The target was the antibiotic biosynthesis monooxygenase from Pseudonocardiaceae.

Target sequence: MAIYSIWESRFPAARAAEGRALTEAIWRDMPAFDGYLGHELLVDADDPGHLLVLSQWVSREHADASLRRYATHPNAQAANSLVSEPRRRIVADRVS

Starting nanobody, numbered sequentially along the chain: EVQLVESGGGLVQPGGSLTLSCAASGSIASDSIMAWYRQAPGKKRELVAGITRGGSTEYADSVKGRFTISRDNAKNSVYLQMNSLRAEDTAVYYCAVIELGRYLSFHWGQGTLVTVSS

The two are predicted to dock like this:
């Protein structure tokens, strides 16, 4: 059953453009992973440094495997070095 | 807070071998990657090898066939067996823990110097 993954990243205002560019690069790479179904990159309308990515995967195992393979990638490391707090991930089932 | 202690660096001749060790103290997430990175003078830090809790491994192309990463989950420790060492392997080697739970967190050791020189 398909699952959703939600990533939350907060970048300082001075680094928001760079943080967005890195997030875009990360999610340009994700379609190559098994089980990828799609994503939306969203920005908090009240805070341009606050990004959300909603993604959909065939299964949790596929989403987790993609994270494990990508977590050591330079884009992931660079994004992690720019955030003002640790990036948060929520894995969610569809309710309706 | 995760604390990482590396050991095993030193001076070795080309073609030689070294084993790096790293122990993580404190709590780490069950879904984690332990990894070795390296940084040579004037170069950016690069991944050498990574290993998941389940034992899946990843290697930089430059070290495949020469380096082997392994992990002891009971001791929260990661090891890097480095064989057939070359001058270009000279770098400070950093242990890293990447936690993949509700938060993506990178933790770094202070590094251990490996010098490959005749």
């Amino acid at each position: 059953m398909a699952i959703y993954s939600i990533w939350e990243s907060r970048f300082p205002a001075a680094r928001a453009a760079e943080g967005r560019a890195l997030t875009e690069a990360i999610w340009r790479d994700m379609p190559a992973f098994d089980g990828y179904l799609g994503h939306e990159l969203l920005v908090d309308a009240d805070d341009p440094g606050h990004l959300l990515v909603l993604s959909q995967w065939v299964s949790r195992e596929h989403a987790d495997a993609s994270l494990r393979r990508y977590a050591t990638h330079p884009n992931a490391q660079a994004a992690n070095s720019l955030v003002s707090e640790p990036r948060r991930r929520i894995v969610a089932d569809r309710v309706s | 807070e995760v604390q990482l202690v590396e050991s095993g660096g030193g001076l070795v001749q080309p073609g030689g071998s070294l084993t790096l060790s790293c122990a993580a103290s404190g709590s780490i997430a069950s879904d984690s990657i332990m990894a070795w990175y390296r940084q040579a003078p004037g170069k950016k830090r690069e991944l050498v090898a990574g290993i998941t809790r389940g034992g899946s491994t990843e290697y930089a192309d430059s070290v495949k066939g020469r380096f082997t990463i392994s992990r002891d989950n009971a001791k929260n420790s990661v090891y890097l067996q480095m064989n057939s060492l070359r001058a270009e392997d000279t770098a400070v080697y950093y242990c890293a823990v990447i936690e993949l739970g509700r938060y993506l967190s990178f933790h770094w050791g202070q590094g251990t110097l490996v010098t490959v020189s005749s």

All structures and binding outcomes here were computed from models, not measured.

## Mutant 1: D31W, R102Q

Combining D31W in CDR1 with R102Q in CDR3 sharply decreased predicted affinity. D31 had formed a salt bridge with target R68, and R102 a backbone hydrogen bond with target R89. The mutant could not be placed reliably, and this pairing could not separate the two effects.

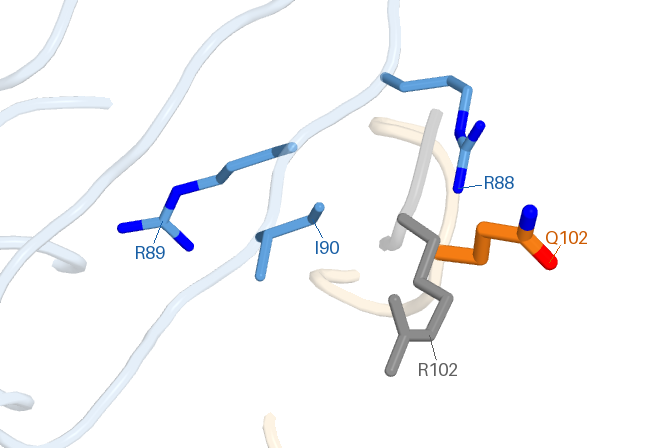
R102Q beside target R88, R89 and I90, with the old side chain gray, the new one orange and the target blue. Here and below, any dashes link polar atoms that lie close in one sampled model; a bond that most other predictions lack is treated as absent in the text.

## Mutant 2: D31F, Y103W

With D31F and the CDR3 substitution Y103W, the nanobody ranked far worse than the start. Phenylalanine could not supply the salt bridge, and tryptophan enlarged a ring that had rested against target P86 and R88. Either may explain why no dependable binding mode emerged.

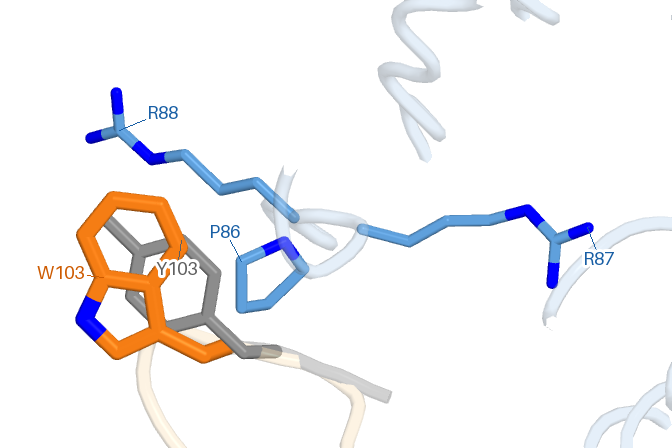
Y103W beside target P86, R87 and R88.

## Mutant 3: I33A, T52S, S56T

I33A in CDR1, with T52S and S56T in CDR2, sent computed binding far down. I33 and T52 had both packed against target R68, whereas S56 had no stable contact. Trimming two neighbors of that arginine plausibly removed support, although the mutant's placement was uncertain.

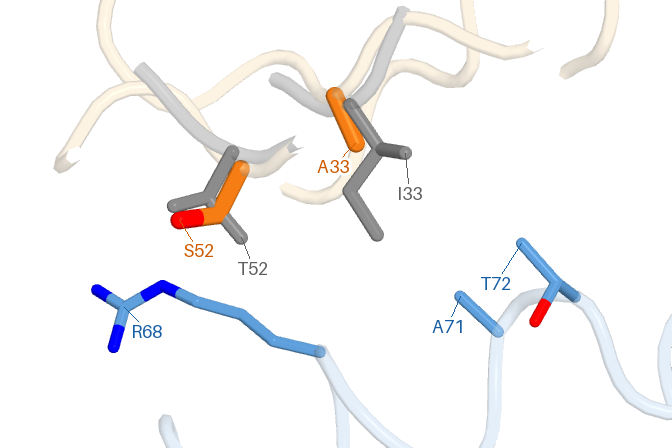
I33A and T52S, overlaid on the earlier pose, near target R68, A71 and T72.

## Mutant 4: R102Q

R102Q alone made a much poorer predicted binder than the start. Glutamine could in principle have kept the backbone bond to target R89 while easing repulsion from target R88, yet no convincing complex formed. The contacts did not explain this loss.

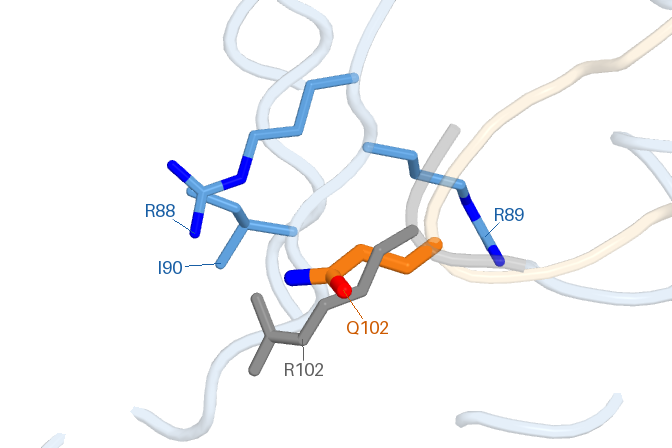
R102Q near target R88, R89 and I90.

## Mutant 5: F106L

Predicted affinity decreased steeply with F106L in CDR3. The phenylalanine had lain against Q77 and N80 on a target helix. Leucine may have lost that broad contact without offering a polar one in exchange, but there was no reliable structure to confirm it.

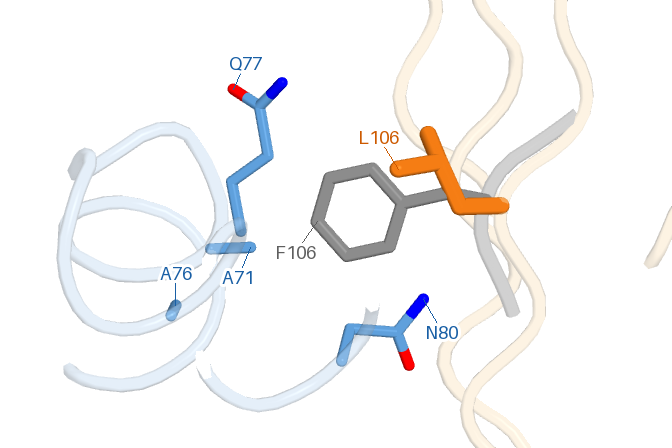
F106L, overlaid on the earlier pose, near target A71, A76, Q77 and N80.

## Mutant 6: D31L

The single substitution D31L ranked far worse than the start and left the binding mode unresolved. Like tryptophan and phenylalanine, leucine put a hydrophobic group where a carboxylate had paired with target R68. That attraction apparently outweighed any repulsion from nearby target D64.

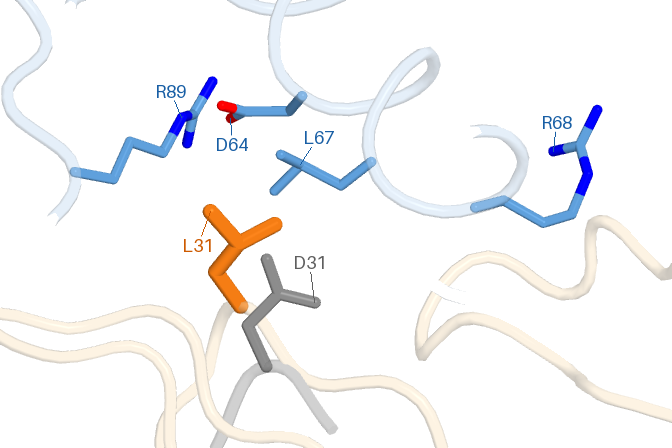
D31L among target D64, L67, R68 and R89.

## Mutant 7: S105R

Computed binding went up with S105R in CDR3, and this mutant replaced the start as the current lead. Serine had only grazed target P86, while arginine packed against it. The gain probably came from the longer side chain reaching the proline ring, since no salt bridge appeared.

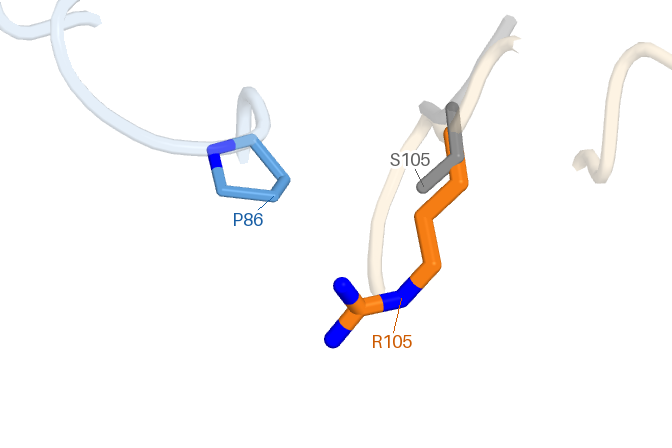
S105R beside target P86.

## Mutant 8: Y103Q, F106N

Adding Y103Q and F106N gave a better predicted binder, and both were carried forward. Q103 only brushed target P86, R87 and R88, giving up the tyrosine's packing. N106 exchanged packing on target Q77 and N80 for a hydrogen bond to Q77. An amide suits that polar surface, which may explain why asparagine fared differently from leucine, though it was not tested alone.

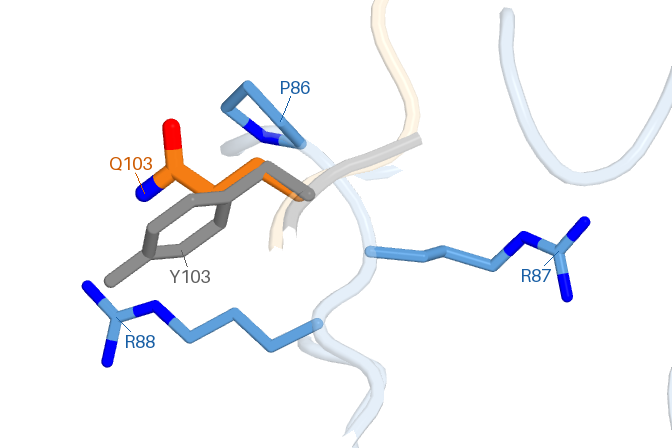
Y103Q beside target P86, R87 and R88.

## Mutant 9: I33F, R102Q

I33F with R102Q ranked far worse than the current lead, with no trustworthy placement. A phenyl ring may have crowded target R68, where I33 had packed. However, R102Q, at the backbone link to target R89, had already been damaging alone, so the cost of I33F remained unknown.

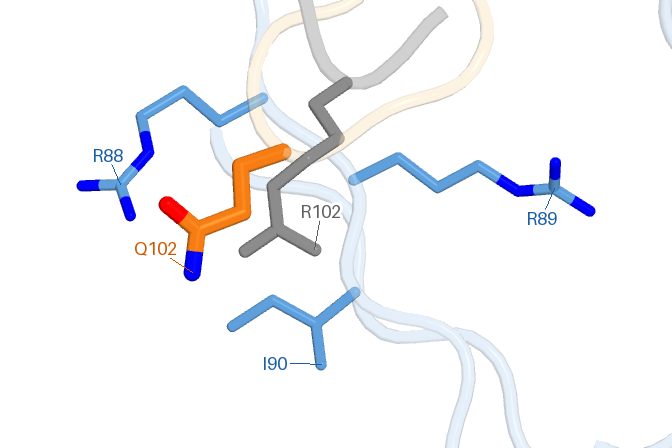
R102Q with target R88, R89 and I90.

## Mutant 10: T52S, Q103Y

T52S and Q103Y together left predicted affinity about the same, so the current lead stayed. Tyrosine regained its packing on target P86 and R88, while serine, lacking threonine's methyl group, hardly reached target R68. A gain and a loss may have cancelled, or both may have been small.

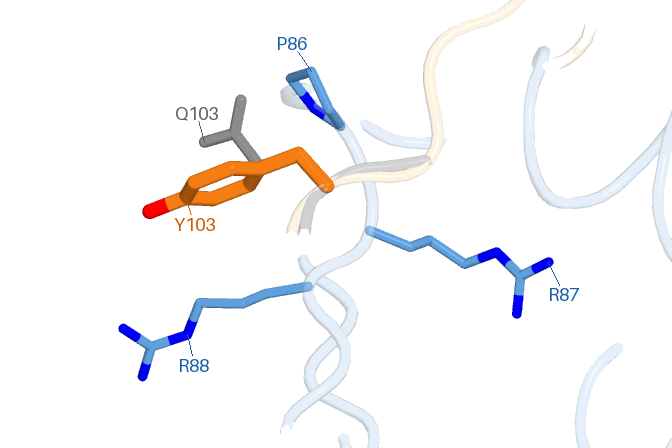
Q103Y beside target P86, R87 and R88.

## Mutant 11: A29P, Q103Y, N106F

Computed binding went down when A29P, Q103Y and N106F were applied to the current lead. Position 29 in CDR1 had no lasting contact before or after. Both aromatic rings resumed their packing, but the hydrogen bond to target Q77 disappeared.

Elsewhere, binder Y37 lost a hydrogen bond to the backbone of target T72, binder I98 lost contact with target A71, and binder D31 no longer sat near target D64. Set beside mutant 10, this suggested a preference for N106, although an effect of proline on CDR1 could not be excluded.

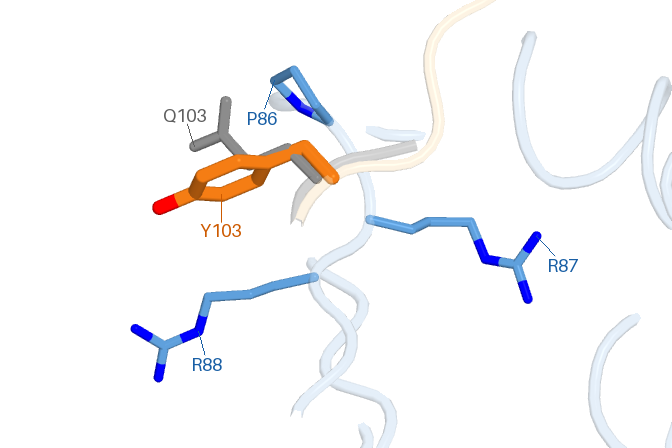
Q103Y near target P86, R87 and R88.

## Mutant 12: I33P, R102K

The mutant carrying I33P and R102K was expected to be a much weaker binder than the current lead. Proline could have distorted the backbone where I33 met target R68, while lysine kept the positive charge at the position bonded to target R89. Without a credible complex, the cause stayed open.

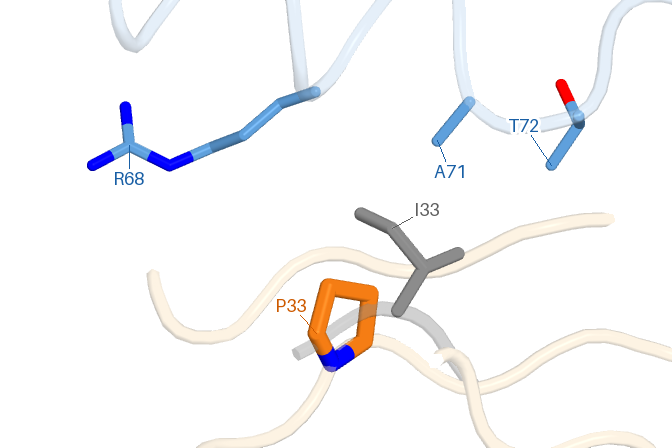
I33P, overlaid on the earlier pose, near target R68, A71 and T72.

## Mutant 13: S32N, E58Q, Q103Y

Predicted affinity increased with S32N, E58Q and Q103Y, and all three entered the current lead. In CDR2, Q58 kept the glutamate's hydrogen bond to target T72, packed against that residue and added a bond to the backbone of target R69. Unlike a carboxylate, an amide can donate to a backbone carbonyl, making E58Q a plausible contributor.

Y103 again rested on target P86 and R88, and binder R102 returned to the vicinity of the like-charged R88. Position 32 in CDR1 had no consistent contact in either form.

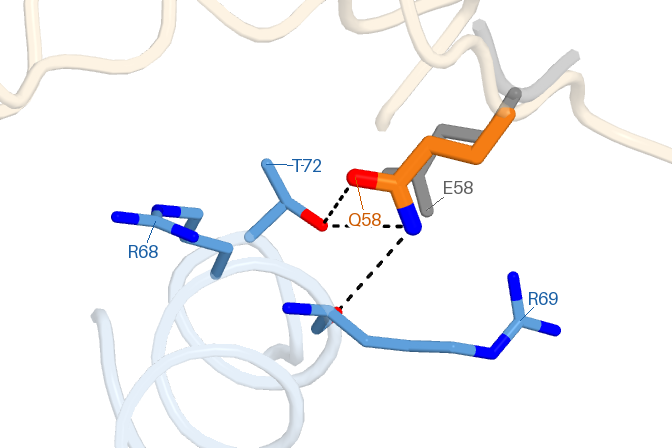
E58Q beside target R68, R69 and T72.

## Mutant 14: G101H, R102K, L104D

Three CDR3 substitutions, G101H, R102K and L104D, produced a far poorer predicted binder. G101 had lightly touched target R89, the backbone partner of R102. L104 had packed against target W7 and made a backbone bond with target R87. Putting a charge in that hydrophobic contact, or losing glycine's flexibility, could explain why the mutant found no clear position.

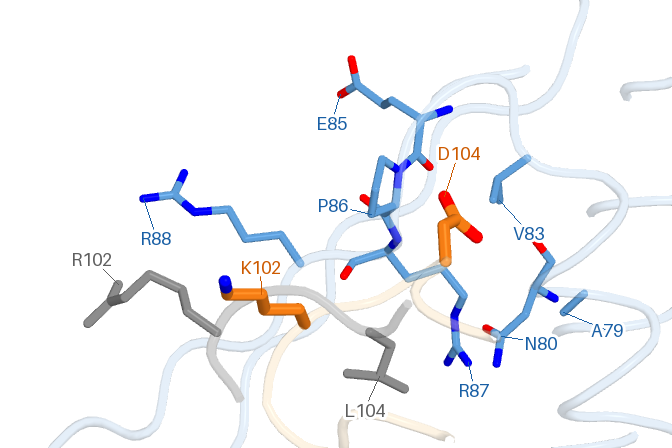
L104D and R102K, overlaid on the earlier pose, near target A79, N80, V83 and E85 through R88.

## Mutant 15: R105K

R105K ranked about level with the current lead, which kept its arginine. Lysine packed on target P86 as arginine had, suggesting that a long, basic side chain sufficed without a guanidinium group.

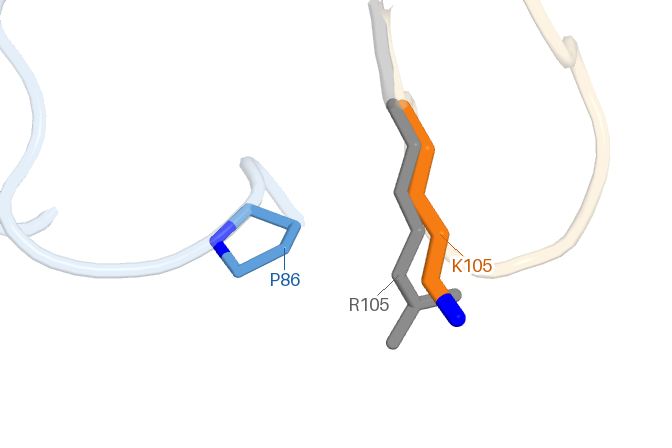
R105K beside target P86.

## Mutant 16: R102K, R105A

Pairing R102K with R105A decreased predicted affinity, and neither was kept. K102 preserved the backbone bond to target R89 and avoided the close approach to target R88, but A105 lost the contact with target P86. That loss fitted the trend seen with serine, though lysine may also have cost something. Because this complex remained well defined, R102K alone probably did not explain mutants 12 and 14.

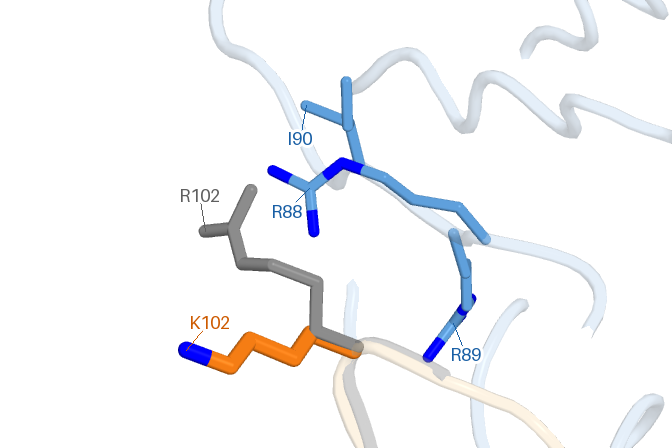
R102K beside target R88, R89 and I90.

## The final design

Mutant 13 was the best overall and ranked far better than the start, differing from it by S32N, E58Q, S105R and F106N. Its interface was modelled with confidence.

Final sequence: EVQLVESGGGLVQPGGSLTLSCAASGSIASDNIMAWYRQAPGKKRELVAGITRGGSTQYADSVKGRFTISRDNAKNSVYLQMNSLRAEDTAVYYCAVIELGRYLRNHWGQGTLVTVSS

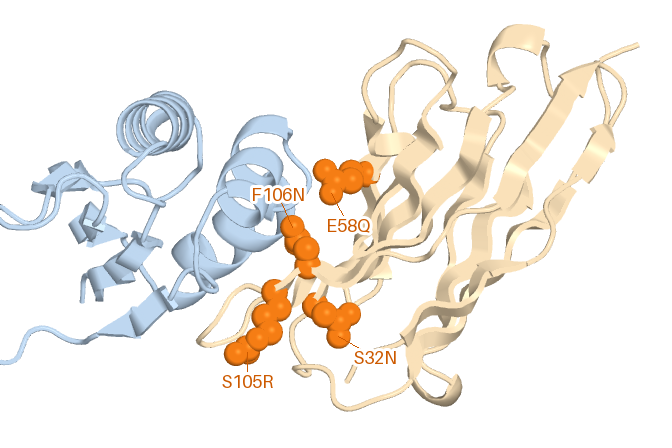
The whole final complex, with the target pale blue, the binder pale orange and side chains that differ from the start as orange spheres.

## What the predictions favored

Around target residues 67 to 72, the predictions favored an acidic side chain at binder position 31 to pair with target R68, with binder I33, T52 and L100 packed around that arginine. Target T72 was held by packing from binder L47 and I98 and by hydrogen bonds from binder Y37 and an amide at position 58.

Along target residues 86 to 89, they favored CDR3 backbone bonds from R102 and L104, with the leucine also covering target W7. A long, basic side chain at binder position 105 reached target P86, and a small amide at 106 appeared to suit target Q77. Tyrosine at 103 added packing, although glutamine was tolerated.

The clearest things to avoid were a hydrophobic residue at binder position 31, glutamine at 102 and leucine at 106, followed by short side chains at 105. Replacing I33 or G101, or putting a charge at 104, also looked risky, but that evidence came only from combined substitutions.